The target was N-acetylmuramoyl-L-alanine amidase.

Target sequence: MARFSGATWKPISVNHTKNGQESVRGVVIHIMDGTLAGTDSWFRNSKAQASSHFGTGKSGQLYQWVDTKDRAWAQANGNSDWLSVENEGRGGDSLTNAQLDRCADVLRWAHEVYDVPLKVASGPGDRGLGWHAMGGSSWGSHPSCPGSKIIAQLPEIVRRAGGKPSGGSSGGGGVARYKVTINGLEYGYGAEGSHVTAVGKALVSKGFGKHYQSGPGPNWSDADTKNYQDFQASLGYSGSDADGVPGESSLKKLLGKLPSASKPKPAPVSHEPFPGTAYFRKNPKSSLVTRMGKRLVAEGCSAYSSGPGPQWTEADRKSYRKWQLKLGYRGSDADGYPGKSSWDRLKVPKA

Starting binder sequence: QDYEKEFLKRIKDLKELIEILKKVAKKDGDEEYLEELEELEKEAKDIEKEFKKASEKTKKKYKNVAKQFKSIQHTGYDSAIRKMLDLLQSVLDS

Predicted structure:
Amino acid sequence: MARFSGATWKPISVNHTKNGQESVRGVVIHIMDGTLAGTDSWFRNSKAQASSHFGTGKSGQLYQWVDTKDRAWAQANGNSDWLSVENEGRGGDSLTNAQLDRCADVLRWAHEVYDVPLKVASGPGDRGLGWHAMGGSSWGSHPSCPGSKIIAQLPEIVRRAGGKPSGGSSGGGGVARYKVTINGLEYGYGAEGSHVTAVGKALVSKGFGKHYQSGPGPNWSDADTKNYQDFQASLGYSGSDADGVPGESSLKKLLGKLPSASKPKPAPVSHEPFPGTAYFRKNPKSSLVTRMGKRLVAEGCSAYSSGPGPQWTEADRKSYRKWQLKLGYRGSDADGYPGKSSWDRLKVPKA
Amino acid sequence: QDYEKEFLKRIKDLKELIEILKKVAKKDGDEEYLEELEELEKEAKDIEKEFKKASEKTKKKYKNVAKQFKSIQHTGYDSAIRKMLDLLQSVLDS
């Protein structure tokens, strides 16, 4: 049974399938094309043959109609593996600031409960924050739901879901930053490779992913250390034995077996190194700019009218700024010119 | 076959759903939305009237859209009503 305590519980007796939720890949954003009250009445009438897990009102109301163990009837073949959020509004609307907060609250809760990654999904087979039109004909062919303005707001929902309050100083005990080698593979701060991603995904799958902002990746960060520490604590480790750096015993318990370097090493993630701060200010023309732009489009950060090309233009700068904002940069740190941190996270492939 | 009965049931159910939404709009004082719902209701009534007068050949065209109608899962009720009306109207179009 999963009910979000931040929502007003408004159970429906029809238009859902008890115990029908098979898994939760993520959260799908919809537009009501109507009012919150009208949608509530619609979902309570068996003739509508439709429902949603959650709904938002323009003022920031949040309803839950369906327990998340139960299948809502919102996105056809996506019903059994996605949660749903309907948003009060009409075609062409943006979400209000209050609705963005409520969608972020649901996404954050789904991240905590179901290990949903805090990212915009790339398609219906991915995980994260999706939208109804993403699923095409498999999800019932709703190309106008939720509409382009709301789709453009999905990165902001992700940012708010991952945001932490501005805290005081970070004066707590230091996060361990040493590495260990286990069965020929490195773990700990600065370790890199597909085995690092595998650890992070296993942590998320087992409910130890709360310190990730944009999900696990191939680069061991302080977030991996903190999440691993939570896992170690769950196994009864304490003190220096739960410092967030793996040991053989805990790693085997997490993964079921120790990954081995004796297999062909998973190729290091073969990404284009950051070409330097000055490179993009010279208005370059290269295949690197095209490969960058394709990644920006894949991350939902496109401001291209005719698609990415090899010439650095204002469209590239605006698109990269969307990526920087998605990553949480603001002001002068989100000026649309790549920096090393944002570049490395974009994962631009080599030629 | 029973396609005539099924068509008329679909339009009756749709009119009932619109009436429920009109009551919500009246309670909320949403006059613009109430006006939109009244236009949709009129369209539904006109479709029903034309279908009842249509030839048997035309009425049997409902079988061509019956599966599409059954597969609608519309959580956005305005677009659901629009899609349902368009499908029902398509039976009457030559």
């Amino acid at each position: 049974m999963a009910r979000f305590s931040g929502a007003t519980w408004k159970p429906i007796s029809v238009n859902h399938t008890k115990n029908g939720q098979e898994s939760v890949r993520g959260v799908v954003i919809h537009i009501m094309d109507g009012t919150l009250a009208g949608t509530d009445s619609w979902f309570r009438n068996s003739k509508a043959q439709a429902s949603s897990h959650f709904g938002t009102g323009k003022s920031g109301q949040l309803y839950q109609w369906v327990d998340t163990k139960d299948r809502a009837w919102a996105q056809a073949n996506g019903n059994s593996d996605w949660l749903s959020v309907e948003n009060e509004g009409r075609g062409g609307d943006s979400l209000t600031n209050a609705q963005l907060d409520r969608c972020a609250d649901v996404l954050r809760w789904a991240h905590e409960v179901y290990d949903v990654p805090l990212k915009v999904a790339s398609g219906p087979g991915d995980r994260g924050l999706g939208w109804h039109a993403m699923g095409g004909s498999s999800w019932g062919s709703h190309p106008s739901c939720p509409g382009s303005k709301i789709i453009a707001q999905l990165p902001e929902i992700v940012r708010r879901a991952g945001g932490k309050p501005s805290g005081g100083s970070s004066g707590g005990g230091g996060v361990a930053r040493y590495k260990v080698t286990i069965n020929g593979l490195e773990y700990g701060y600065g370790a890199e490779g597909s085995h690092v991603t595998a650890v992070g995904k296993a942590l998320v799958s087992k409910g130890f992913g709360k310190h990730y902002q944009s999900g696990p990746g191939p680069n061991w960060s302080d977030a991996d250390t903190k999440n691993y520490q939570d896992f170690q604590a769950s196994l009864g480790y304490s003190g220096s034995d739960a410092d967030g750096v793996p040991g053989e015993s805990s790693l085997k318990k997490l993964l079921g077996k120790l990954p081995s370097a004796s297999k062909p090493k998973p190729a290091p993630v073969s990404h284009e190194p950051f070409p330097g701060t000055a490179y993009f200010r010279k208005n370059p023309k290269s295949s690197l700019v095209t490969r960058m732009g394709k990644r920006l489009v894949a991350e939902g950060c496109s401001a291209y009218s005719s698609g990415p090309g090899p010439q650095w233009t204002e469209a590239d700068r605006k698109s990269y700024r969307k990526w920087q904002l998605k990553l949480g940069y603001r002001g002068s740190d989100a000026d649309g010119y790549p920096g090393k941190s944002s570049w490395d996270r974009l994962k631009v492939p080599k030629a | 076959q029973d396609y005539e009965k099924e068509f008329l049931k679909r339009i009756k159910d749709l009119k009932e759903l619109i009436e429920i939404l009109k009551k919500v709009a009246k309670k909320d004082g949403d006059e613009e939305y109430l006006e939109e719902l009244e236009e949709l209701e009129k369209e539904a009534k006109d479709i029903e009237k034309e279908f009842k007068k249509a030839s048997e050949k035309t009425k049997k065209k409902y079988k061509n859209v019956a599966k599409q109608f059954k597969s609608i899962q519309h959580t956005g009720y305005d677009s659901a009503i629009r899609k349902m009306l368009d499908l029902l109207q398509s039976v009457l179009d030559s």

All structures and binding outcomes described here were computed, not measured.

## Variant 1: position 84

Changing binder methionine 84 to arginine was predicted to strengthen binding greatly. Met84, in helix 4, had no consistent partner. In a shifted pose, Arg84 lay against target Trp42 and hydrogen-bonded to the backbone of target Lys47 and Ala48. Arginine probably suited this site because it combines a long, packable stem with a hydrogen-donating tip. This variant became the template, the best design so far and the basis for further substitutions.

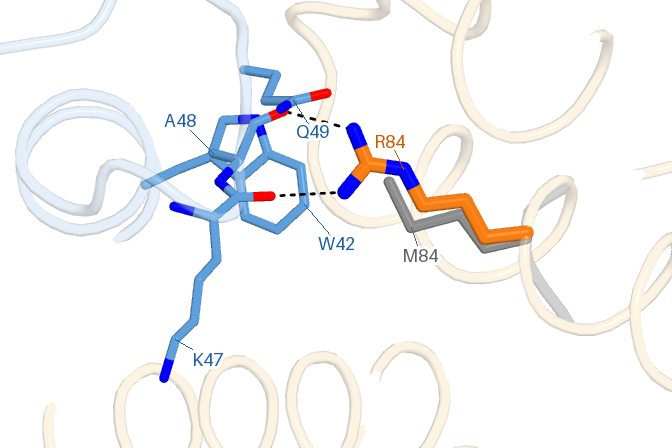
Methionine 84 (gray) to arginine (orange), with target Trp42, Lys47, Ala48 and Gln49 (blue). Throughout, dashed lines are the polar contacts of just the one model drawn; the description keeps to bonds found in a majority of the models.

## Variant 2: position 74

Computed binding held about steady when binder histidine 74 was changed to tyrosine. This loop residue lost hydrogen bonds to target Trp42 and His142 but still rested against His142, suggesting that ring contact was sufficient. The template kept His74.

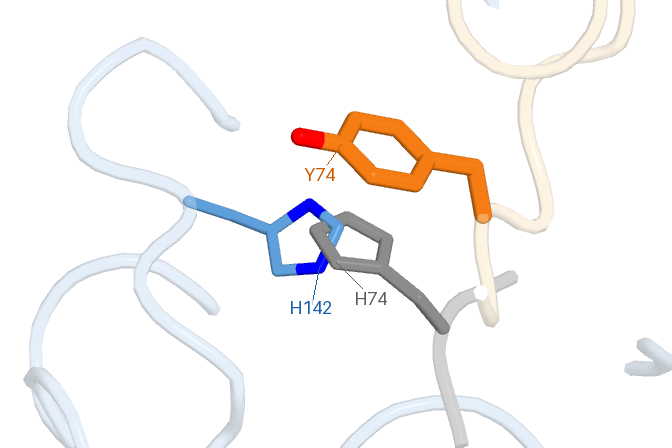
Histidine 74 to tyrosine, with target His142.

## Variant 3: positions 82 and 84

Two helix 4 substitutions, arginine 82 to asparagine and arginine 84 to isoleucine, were predicted to weaken binding severely. Position 82 had no lasting target contact in either form. Ile84 lost the arginine's packing and hydrogen bonds, and the binder moved. That loss was the likelier cause, although the substitutions were not tested separately. Neither was kept.

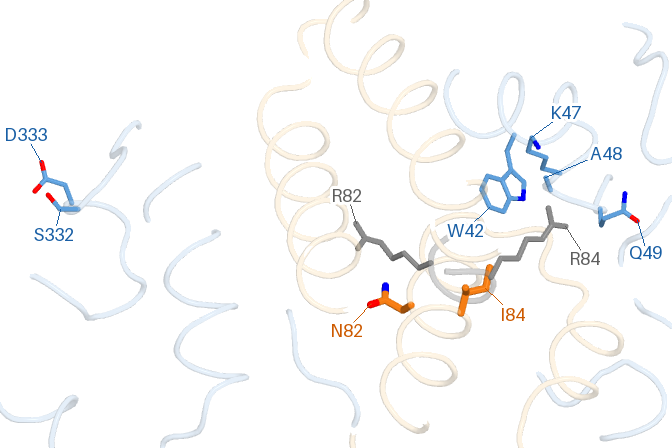
Arginine 82 to asparagine and arginine 84 to isoleucine, with target residues including Trp42, Lys47 and Ala48.

## Variant 4: position 84

Changing binder arginine 84 to valine sent computed binding sharply down. No reliable pose emerged, so the new contacts were unknown. A short, nonpolar side chain presumably could not replace arginine's hydrogen bonds to the target backbone, and Arg84 stayed.

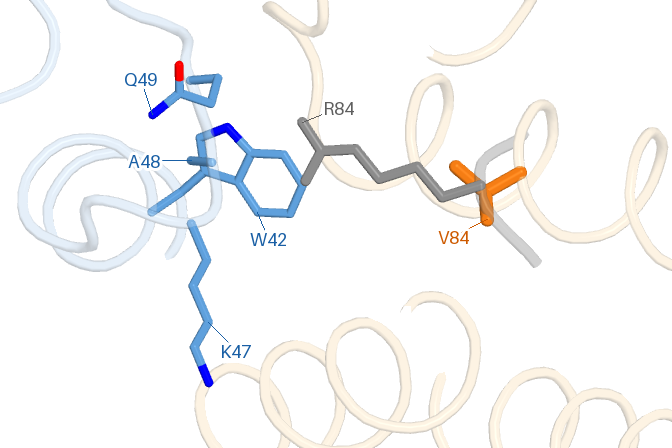
Arginine 84 to valine, with target Trp42, Lys47, Ala48 and Gln49.

## Variant 5: positions 36 and 80

Together, glutamate 36 to phenylalanine in helix 2 and alanine 80 to threonine in helix 4 were predicted to impair binding greatly. Phe36 gave up a salt bridge to target Arg90, while Thr80 remained against target Trp42. The pose changed, and binder Gln73 lost hydrogen bonds to target Ala76 and Asn79. Either the missing charge or the added bulk could have been responsible, and both substitutions were dropped.

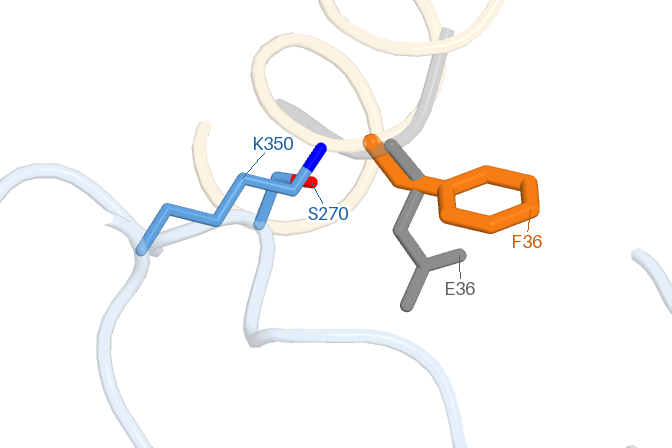
Glutamate 36 to phenylalanine, with target Ser270 and Lys350.

## Variant 6: positions 70 and 81

With lysine 70 to alanine in helix 3 and isoleucine 81 to threonine in helix 4, computed binding fell steeply. Ala70 lost only a glancing contact with target Gln49. Thr81 merely brushed target Trp42, where isoleucine had packed, and in the altered pose binder Arg84 lost its hydrogen bond to target Lys47. Poorer hydrophobic cover of the tryptophan was a plausible but unisolated cause. The template was unchanged.

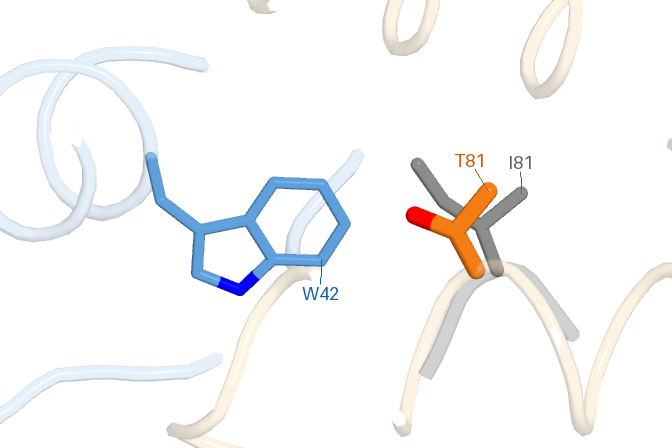
Isoleucine 81 to threonine, with target Trp42.

## Variant 7: positions 21 and 83

Pairing leucine 21 to aspartate in helix 1 with lysine 83 to threonine in helix 4 was predicted to weaken binding greatly. Leu21 had sat against target Gly38, which Asp21 scarcely reached, while Thr83 settled onto target His142. The binder shifted, and its Gln73 lost contact with target Trp73, Ala76 and Asn79. Placing a charge against the target helix may have been costly, though Thr83 could also have contributed. Neither was retained.

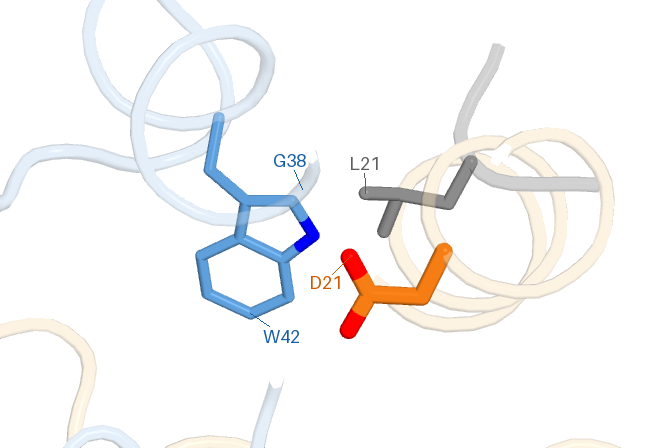
Leucine 21 to aspartate, with target Gly38 and Trp42.

## Variant 8: position 16

Changing glutamate 16 to tryptophan in binder helix 1 lowered computed binding. A salt bridge with target Lys47 gave way to a faint contact with target Asn45. Complementary charge apparently mattered more here than a large aromatic surface, and Glu16 remained.

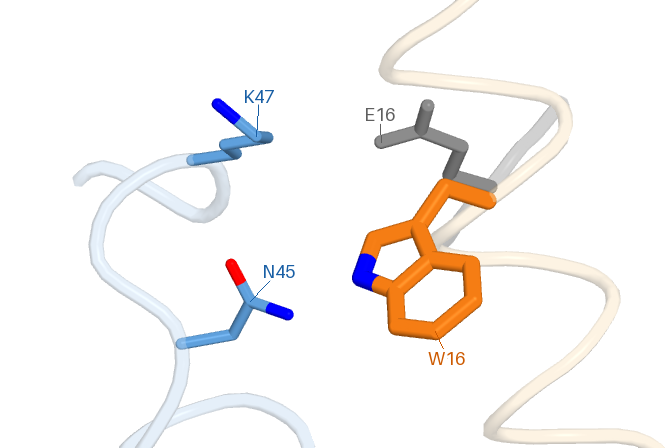
Glutamate 16 to tryptophan, with target Asn45 and Lys47.

## Variant 9: position 21

The binder substitution leucine 21 to glutamine was predicted to improve binding. Where leucine had simply leaned on target Gly38, glutamine hydrogen-bonded to target Ser41 and to the backbone of target Gly38 and Trp42. Binder Ser79 also gained a hydrogen bond to target Asp33. Glycine leaves the nearby backbone accessible, which probably favored a neutral amide. This variant became the template.

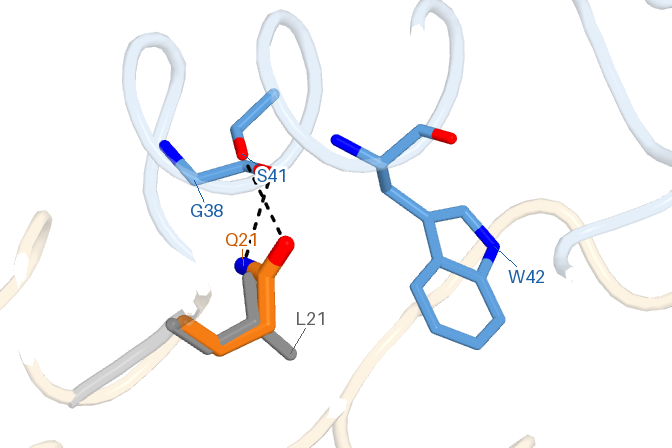
Leucine 21 to glutamine, with target Gly38, Ser41 and Trp42.

## Variant 10: positions 28 and 75

When aspartate 28 to glutamate in helix 1 was combined with threonine 75 to serine in a binder loop, computed binding went down. Glu28 made fuller contact with target Ala37, but binder Glu32 lost a salt bridge to target Arg90. Ser75 kept the hydrogen bond to target Glu86 yet no longer packed against target Ala74, perhaps for lack of threonine's methyl group. Either loss could have mattered, and the pair was discarded.

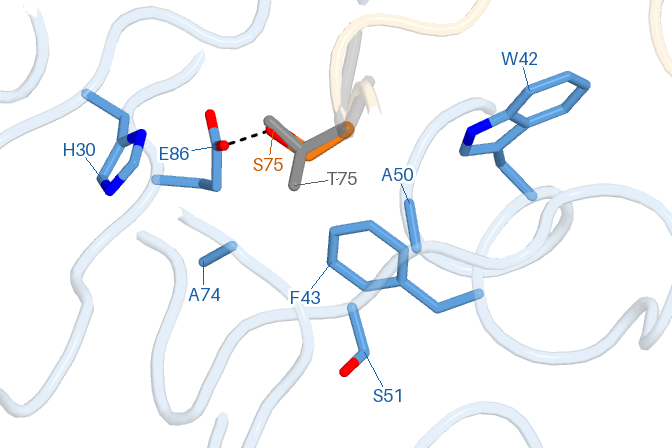
Threonine 75 to serine, with target residues including Phe43, Ala74 and Glu86.

## Variant 11: position 80

Changing binder alanine 80 to glutamate was predicted to impair binding severely. Glu80 still met target Trp42 and added a hydrogen bond to target His142. However, the pose moved, separating binder Tyr33 from target Gly34 and binder Glu32 from target Arg90. The site seemed to accommodate a long, charged side chain poorly, and the substitution was set aside.

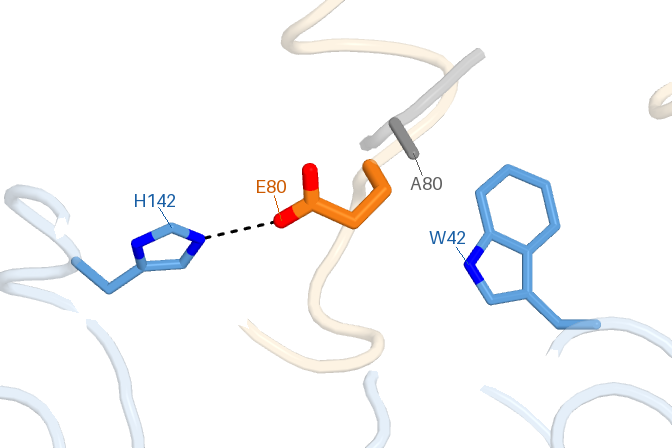
Alanine 80 to glutamate, with target Trp42 and His142.

## Variant 12: position 33

Tyrosine 33 to lysine, in binder helix 2, produced a large drop in computed binding. The tyrosine had covered target Gly34, Thr35 and Arg90 and hydrogen-bonded to that arginine. In a displaced pose, lysine instead put a positive charge beside Arg90, probably adding repulsion to the lost packing. Tyr33 was retained.

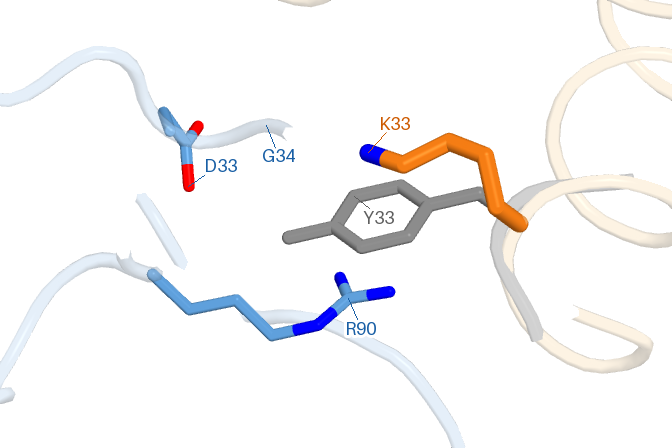
Tyrosine 33 to lysine, with target Asp33, Gly34 and Arg90.

## Variant 13: position 17

In binder helix 1, leucine 17 to phenylalanine was predicted to weaken binding greatly. Leucine had nestled among target Trp42, Asn45 and Lys47. The rigid ring may have been too large, but there was no dependable pose in which to check this. The template kept Leu17.

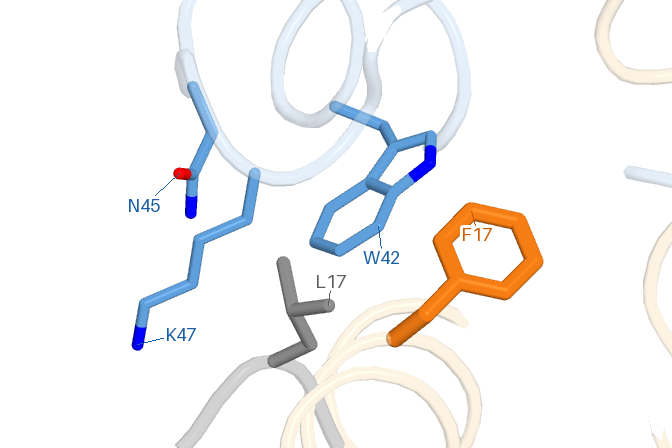
Leucine 17 to phenylalanine, with target Trp42, Asn45 and Lys47.

## Variant 14: positions 78 and 80

With aspartate 78 to methionine and alanine 80 to glycine, both in helix 4, computed binding went up. Asp78 had sat near the likewise negative target Asp33, which neutral Met78 only grazed. Gly80 made less contact with target Trp42 than alanine had. Relief of repulsion, extra room beside the tryptophan, or both may have helped. The pair was carried into the new template.

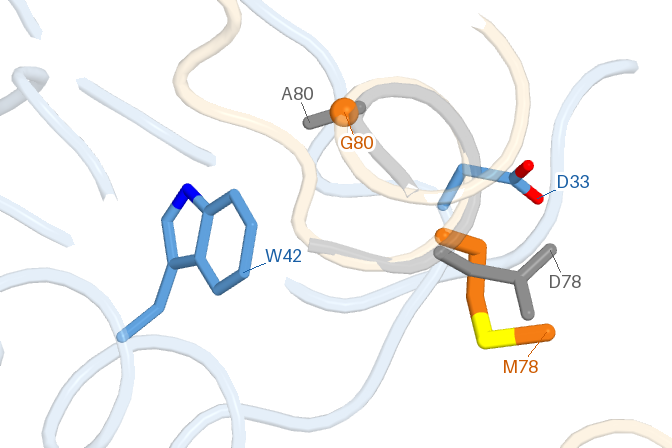
Aspartate 78 to methionine and alanine 80 to glycine, with target Asp33 and Trp42.

## Variant 15: position 21

Changing binder glutamine 21 to aspartate was predicted to impair binding greatly. The residue left target Gly38 and hydrogen-bonded to target Thr35 instead. As the binder shifted, its Asp13 and Glu16 lost packing against target Lys47, and the Glu16 salt bridge broke. Consistent with variant 7, a short, charged side chain appeared unsuitable here. Gln21 stayed.

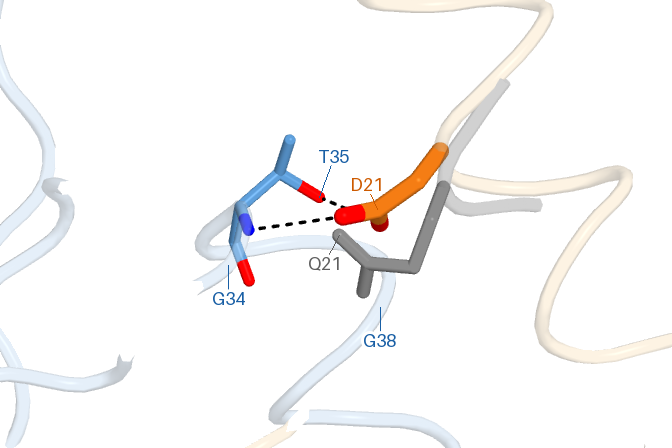
Glutamine 21 to aspartate, with target Gly34, Thr35 and Gly38.

## Variant 16: position 29

Glycine 29 to glutamine, in a binder loop, left computed binding essentially unchanged. Neither residue engaged the target consistently, which likely explained the tolerance. The template kept Gly29.

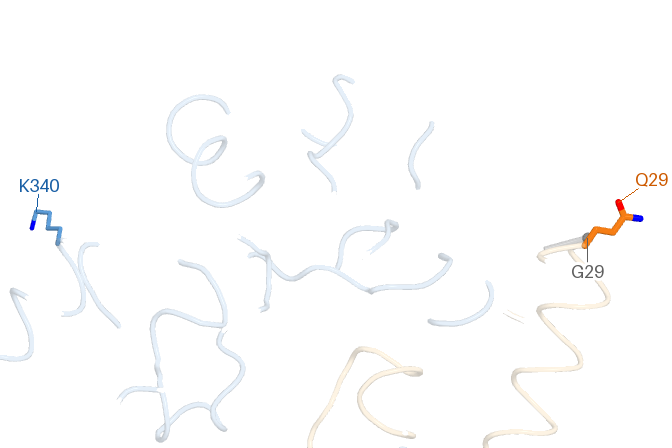
Glycine 29 to glutamine, with target Lys340.

## The final design and the target's preferences

Variant 14 was the best overall, with much stronger predicted binding than the start. It carried leucine 21 to glutamine, aspartate 78 to methionine, alanine 80 to glycine and methionine 84 to arginine.

Final binder sequence: QDYEKEFLKRIKDLKELIEIQKKVAKKDGDEEYLEELEELEKEAKDIEKEFKKASEKTKKKYKNVAKQFKSIQHTGYMSGIRKRLDLLQSVLDS

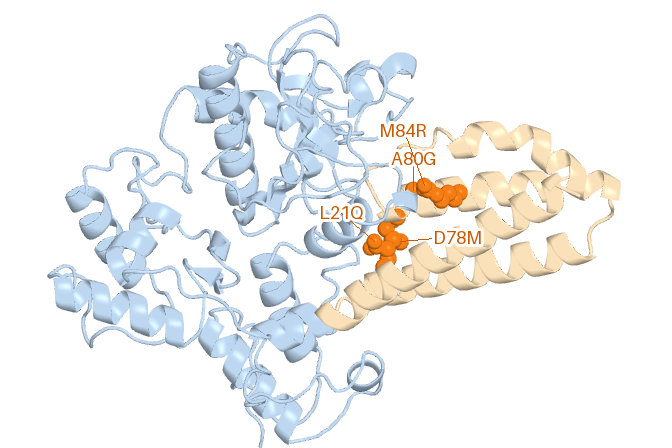
The final complex, with the target pale blue, the binder pale orange and the side chains that differ from the start as orange spheres.

The predictions favored surrounding target Trp42 with binder Leu17, Tyr77, Ile81 and Arg84, with that arginine and a neutral Gln21 hydrogen-bonding to the target backbone. Acidic binder residues at 13 and 16 complemented target Lys47, while an aromatic at 33 and an acid at 36 met target Arg90. In the binder loop, Gln73 and Thr75 supplied hydrogen bonds and packing, and position 74 accepted either ring tested. An uncharged residue at 78 was favored together with a tiny one at 80.

The predictions argued against aspartate at binder position 21, lysine at 33, glutamate at 80, bulky aromatics at 16 or 17, and nonpolar replacements for Arg84.